The target is an OmpH family outer membrane protein from Bacteroidota, possibly a single domain of it.

Target sequence: MKPKILILISMFFMTAVSVQAQSKIGYINSLELLSYMPDIRRADSTLKLMADEMQKQYGFYVQEYQTKLDDYNTNVPTWSPEKKEATETDLLSMQERIANYEQSSQQKIEKKKQELYDPLVTRANEAIQAVGKEQNLICVIDASTGALIYAGEEMVNILPLVKQKLNIPQ

Starting nanobody, numbered sequentially like the target: QVQLQESGGGLVQAGGSLRLSCAASGSIDDNIRMGWYRQAPGKQREFVAISVLGVGIYAGSVKGRFTISRDNAKNTVYLQMNSLEPEDTAVYYCNVGNFLDNYWGQGTQVTVSA

Modelled complex:
Amino acid sequence: MKPKILILISMFFMTAVSVQAQSKIGYINSLELLSYMPDIRRADSTLKLMADEMQKQYGFYVQEYQTKLDDYNTNVPTWSPEKKEATETDLLSMQERIANYEQSSQQKIEKKKQELYDPLVTRANEAIQAVGKEQNLICVIDASTGALIYAGEEMVNILPLVKQKLNIPQ
Amino acid sequence: QVQLQESGGGLVQAGGSLRLSCAASGSIDDNIRMGWYRQAPGKQREFVAISVLGVGIYAGSVKGRFTISRDNAKNTVYLQMNSLEPEDTAVYYCNVGNFLDNYWGQGTQVTVSA
């Protein structure tokens, strides 16, 4: 009785072990994942507002310069030497202001992009890694790179699990 | 989205001229900034010229010698460089975009010999 029961349990256990030995490869589109994260929309909105303000101020500086340059080109023959020289000095200063504003604003927006996006990329990567470990995957391939030309039935799309890990509605 | 192709660099003697071109692929609007920056060996990249809202803006070091122009139908910006000096030796980079989206070319070498 006991030896026959042990043989049946052993055979059933051996088939269960065979099924559990298969390890799989995961994949995810990381750009798609980022697009679902709530903070990405807030980051995009913050950067757009900042850039719109910078563009407005930049446009104002360019318009002031253009107006003064047009006045100079039209009226300079009628001006005293002193007014001509002062206006040319002003035009040069206005050009320098435009160039300096361009460079400083590009640096500010780039720094802000890093501040807002880097934590989100880190959270996404950590969630992908956690899901990969929990699912006992061999690796996870990022489909957004274009390296994944074909994903067969044994490949596991982990996007739904990663969204769940990040508390993102399905 | 926007890819940039620079051309026109090379070796020239002091006092000579070169014309740089930068063609942008993709859709760009007429109000987008197009410009040129340069980087000499061991130095930081510096502003050269910008074309924006129908206006050319120049660094003081190149004013009167360089002229920026653009052809919006071809999505192309040009830099005419006259009276070149050895100090103009650098890699010249095309830049197209706004504050959110900046695109940079690979650069074209300009070398001005004494």

Every structure here is computed, and every verdict on binding comes from a prediction, with nothing measured.

Should we expect V52L to boost binding over the starting design, our first reference? No, expect a decline. The binder's V52, in CDR2, rests against target Y58 and V62, while the leucine mutant has no reliable pose. Leucine is just as hydrophobic but longer, so room may be tight here.

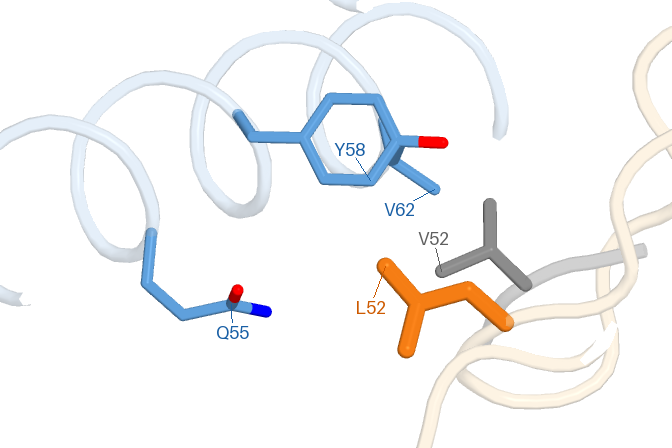
V52L near target Q55, Y58 and V62, with the old side chain gray, the new one orange and target residues blue. Each close-up shows one of several predicted models, with close polar atoms joined by dashes; the text counts only contacts that most of the models share.

Does I50H improve predicted binding, or is it a liability? Neither; it's neutral, and the reference stays. At this CDR2 position, histidine lies against target E102 just as isoleucine does. The binder's framework Y37 gains a hydrogen bond to E102, without evident benefit.

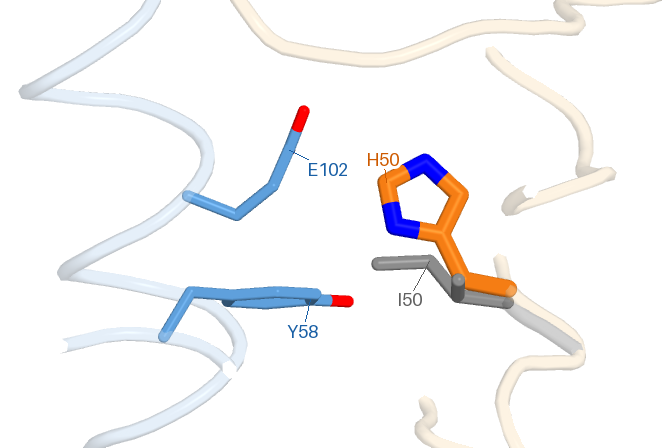
I50H near target Y58 and E102.

Is I57Y a predicted upgrade? No, a steep downgrade. The binder's I57, also in CDR2, nestles against target Y65, Q95 and I98. With tyrosine, the complex cannot be modelled with confidence, perhaps because a broad, rigid ring fits poorly among those helical residues.

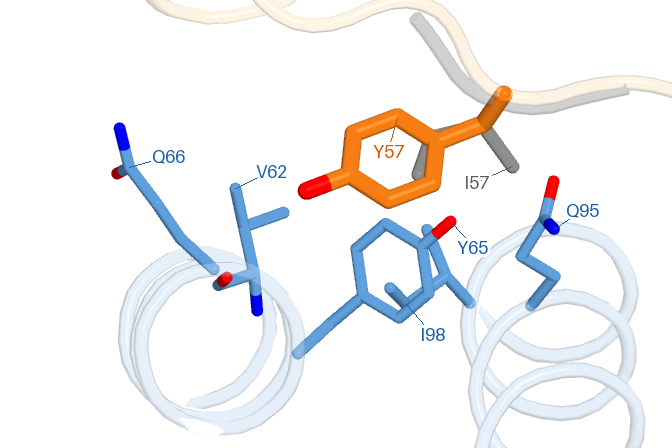
I57Y, laid onto the earlier design's pose, near target V62, Y65, Q66, Q95 and I98.

Does I57M reduce the binder's predicted affinity? No, it leaves it about as is, and I57 stays. Methionine reaches the same three target residues, although the binder's framework F47 loses touch with target A99. A flexible hydrophobic chain can apparently stand in for isoleucine in this setting.

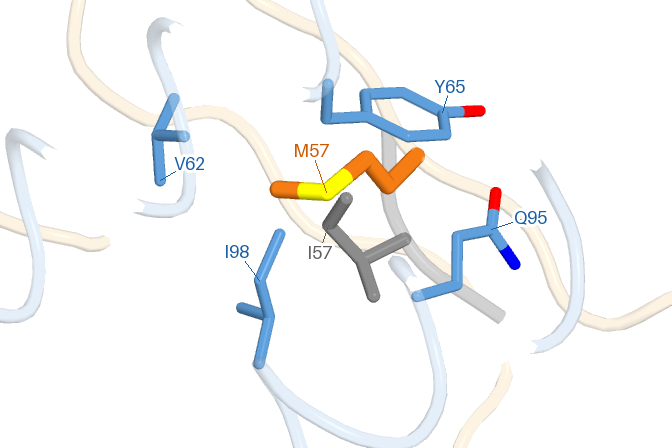
I57M near target V62, Y65, Q95 and I98.

Should we expect F99G+N102S to strengthen binding? No, expect a sharp decline. In the binder's CDR3, F99 spreads across target A51, M54, Q55, Y58, E102 and S105, whereas N102 only grazes target Q106. The mutant yields no dependable pose. Removing the ring is the likelier cause, but the two mutations are not separated here.

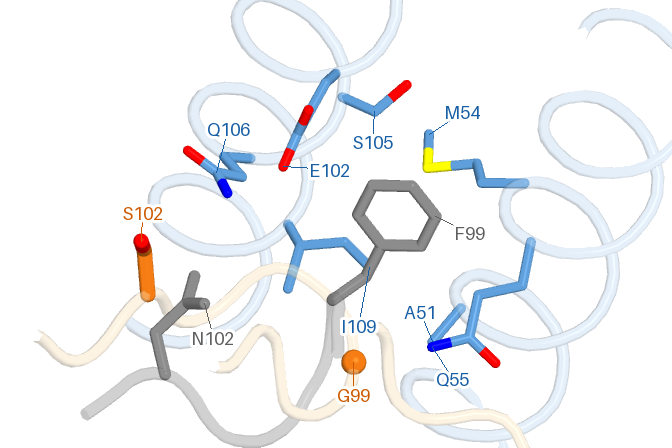
F99G+N102S near target A51, M54, Q55, E102, S105, Q106 and I109.

Does F99Y+D101H help predicted binding, or is it a liability? It's a serious liability, and the binder's placement becomes uncertain. Tyrosine adds a hydroxyl to a closely surrounded ring, which could be costly to bury. The binder's D101 has no lasting target contact, but histidine removes its negative charge, so either mutation could be responsible.

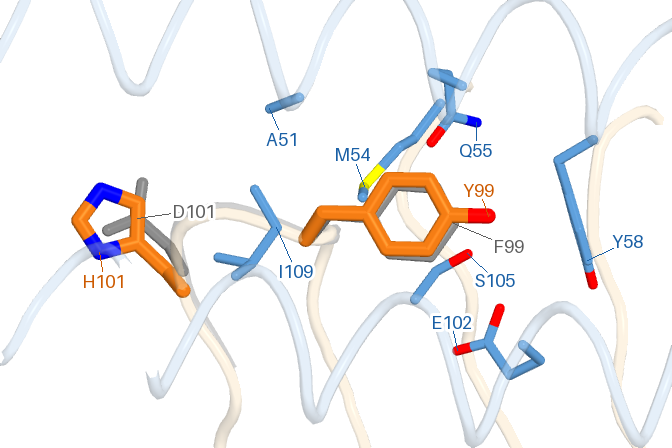
F99Y+D101H near target A51, M54, Q55, Y58, E102, S105 and I109.

Is Y58K+F99I an upgrade in the prediction? No, a downgrade, again without a trustworthy pose. The binder's Y58, in CDR2, hydrogen-bonds to target Q95 through its backbone, which lysine could in principle also do. Isoleucine at 99 may cover less surface than the ring, though we cannot divide the blame.

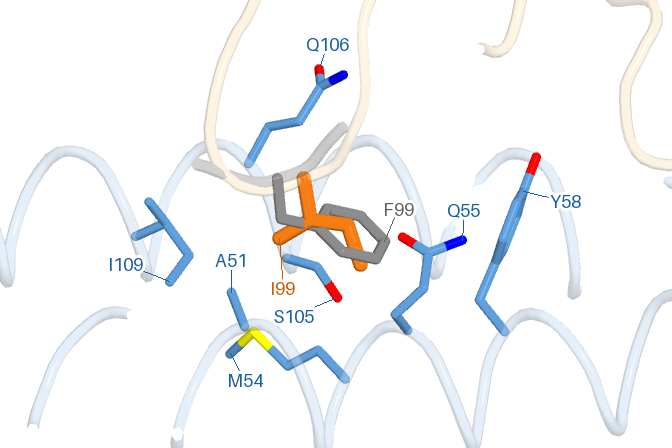
The F99I mutation near target A51, M54, Q55, Y58, S105, Q106 and I109.

Does G56P lower predicted affinity? No, it raises it, and this mutant becomes the reference. Glycine and proline alike merely brush target Y65 and Q95, and the binder's V55 even loses contact with target Q66. The contacts don't explain the gain. Proline restricts the backbone, so it may hold CDR2 in a useful shape.

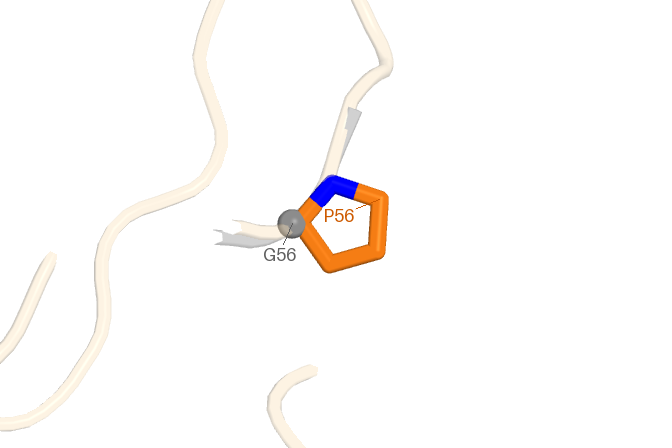
G56P, with no target residue close enough to be drawn.

With P56 in place, should we expect I57M to boost binding? No, expect a decline, so I57 stays. Methionine keeps target Y65 and I98 but trades Q95 for V62. The binder's V55 regains target Q66, while its F47 loses target A99. A stiffer loop may accommodate methionine less well: a mutation that is neutral in one background need not be in another.

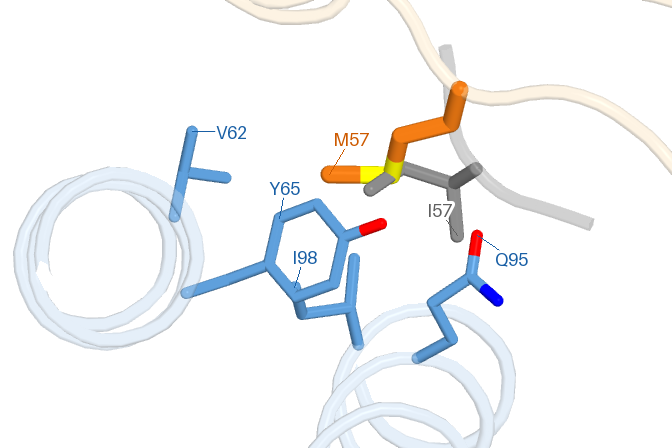
I57M near target V62, Y65, Q95 and I98.

Does G97W improve computed binding, or detract from it? It improves it, and W97 joins P56 in the reference. The CDR3 glycine makes no consistent contact, whereas tryptophan lies against target Y58, E102, S105 and Q106, probably filling unused space with its large ring.

The binder's other contacts shift too. F99 gives up target E102 and S105, and F47 leaves target A99. Meanwhile L53 reaches target G59, V55 regains target Q66, and D101 forms a salt bridge with target K113.

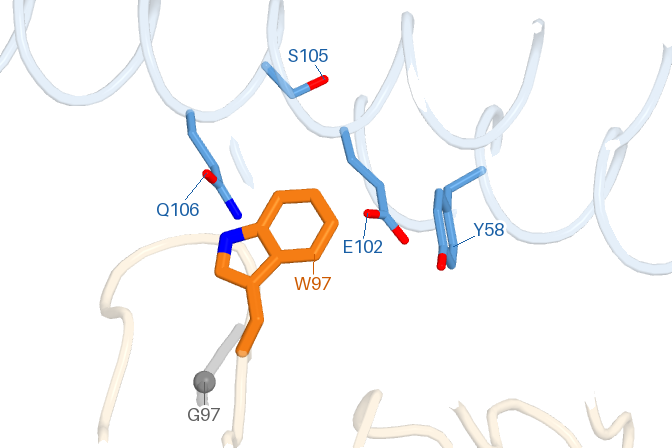
G97W near target Y58, E102, S105 and Q106.

Is F99V a predicted step up? No, a step down. The binder's F99 now covers target A51, M54, Q55 and Y58, and valine retains only the first two. The binder's R33 and F47 pick up contacts while its L53 and V55 shed some. This single mutation suggests that position 99 needs reach as well as hydrophobicity.

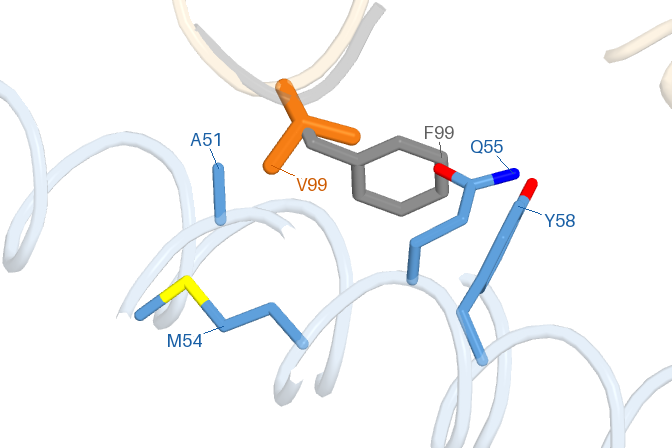
F99V near target A51, M54, Q55 and Y58.

Does I57V reduce modelled affinity? Yes, and by a lot. One carbon shorter, valine keeps target Q95 and I98 but misses Y65. The binder's R33 also stops packing against target E102, although its Y37 gains a hydrogen bond there. Together with the tyrosine and methionine mutants, this points to a site selective for both size and shape.

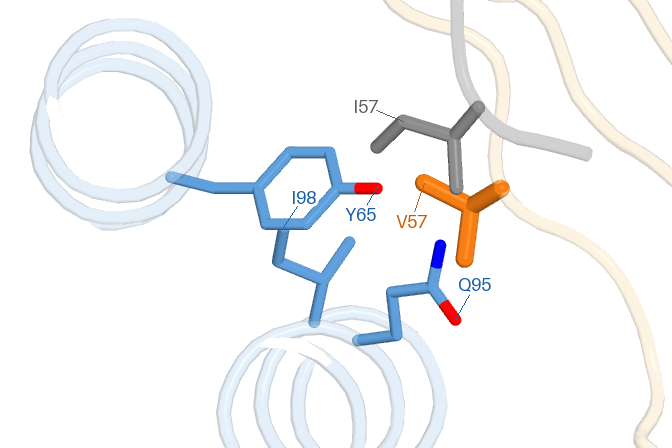
I57V near target Y65, Q95 and I98.

Should we expect L100V to tighten binding? No, expect it to weaken. Both residues at this CDR3 position make a backbone hydrogen bond to target K113, but only leucine reaches target L47. That lost hydrophobic contact is the likely cost.

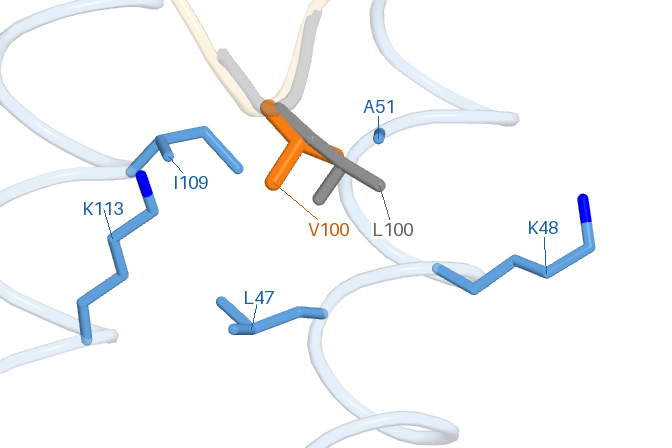
L100V near target L47, K48, A51, I109 and K113.

Is the binder's Y58P an asset to predicted binding, or a liability? It's a liability, and the reference stands. The backbone hydrogen bond to target Q95 disappears, leaving only a glancing contact. Proline lacks a backbone NH and constrains the chain, either of which could break that bond.

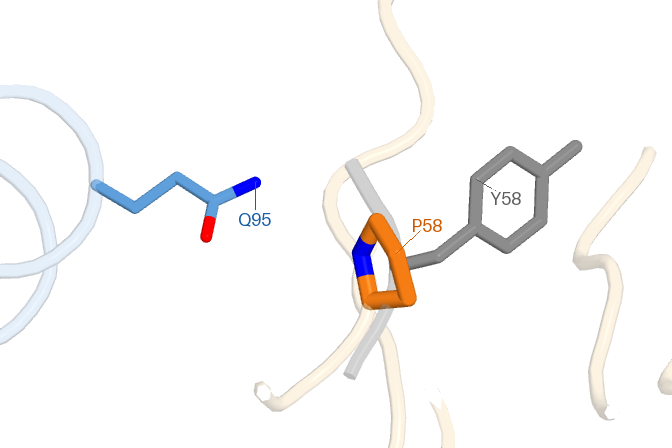
Y58P near target Q95.

Is F99M a predicted upgrade? No, more of a sidegrade, so F99 stays. Methionine holds target A51, M54 and Q55, dropping only target Y58. Set beside valine, it suggests that a long hydrophobic chain can serve without being aromatic, at least with the binder's W97 present.

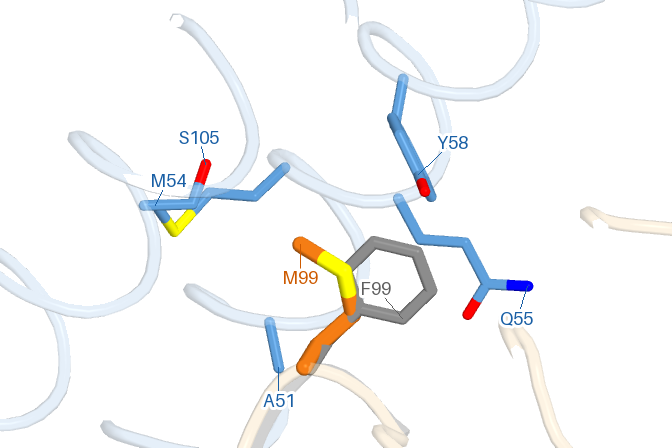
F99M near target A51, M54, Q55, Y58 and S105.

Does I50T+N102S reduce predicted affinity? No, it raises it, and both mutations enter the reference. The binder's I50 by now only skims target Y58 and E102, whereas threonine hydrogen-bonds to E102. Likewise, the binder's S102 turns a faint touch on target Q106 into a hydrogen bond.

Elsewhere, the binder's Y37 bonds to target E102 and leans on Q103, its F47 recovers target A99, and its L53 leaves target G59. Small hydroxyl side chains plausibly suit these polar partners, but neither mutation can be credited alone. The presence of N102S here does strengthen the suspicion that F99G drove the earlier loss.

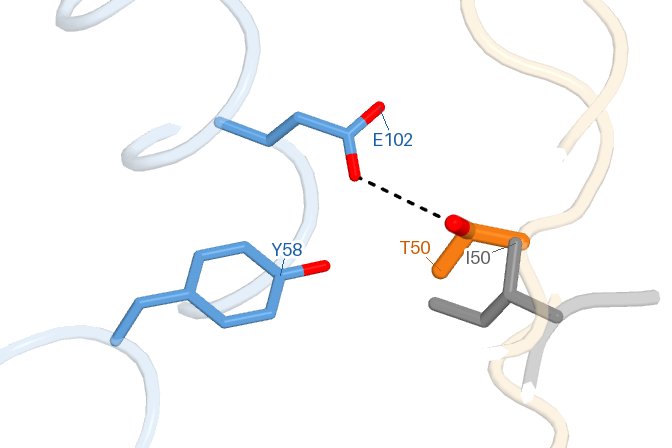
The I50T mutation near target Y58 and E102.

The best design overall thus carries I50T+G56P+G97W+N102S. It is predicted to bind far better than the start, with a confidently modelled interface.

Final sequence: QVQLQESGGGLVQAGGSLRLSCAASGSIDDNIRMGWYRQAPGKQREFVATSVLGVPIYAGSVKGRFTISRDNAKNTVYLQMNSLEPEDTAVYYCNVWNFLDSYWGQGTQVTVSA

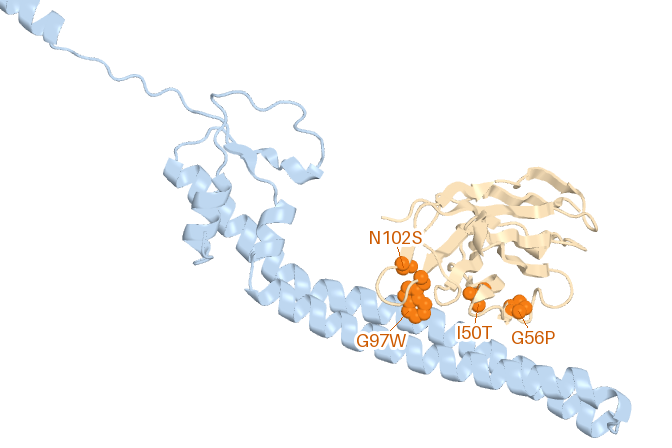
The final complex, with the target pale blue, the binder pale orange and side chains that differ from the start as orange spheres.

On this target's helices, the predictions favor closely fitted hydrophobic side chains. In the binder's CDR2, that means V52 against target Y58 and V62, and I57 against target Y65, Q95 and I98, with proline at binder position 56. In CDR3, it means W97 over target E102, S105 and Q106, phenylalanine or methionine at 99 against target A51, M54 and Q55, and L100 reaching target L47.

The favored design also pairs up the target's polar groups. Target E102 takes a salt bridge from binder R33 and hydrogen bonds from binder Y37 and T50. Target Q106 bonds to binder N95 and S102, target K113 to binder D101 and the L100 backbone, and target Q95 to the backbone of binder Y58.

In the binder, the predictions argue against lengthening V52 to leucine, replacing I57, shortening F99 or L100 to valine, and placing proline at 58.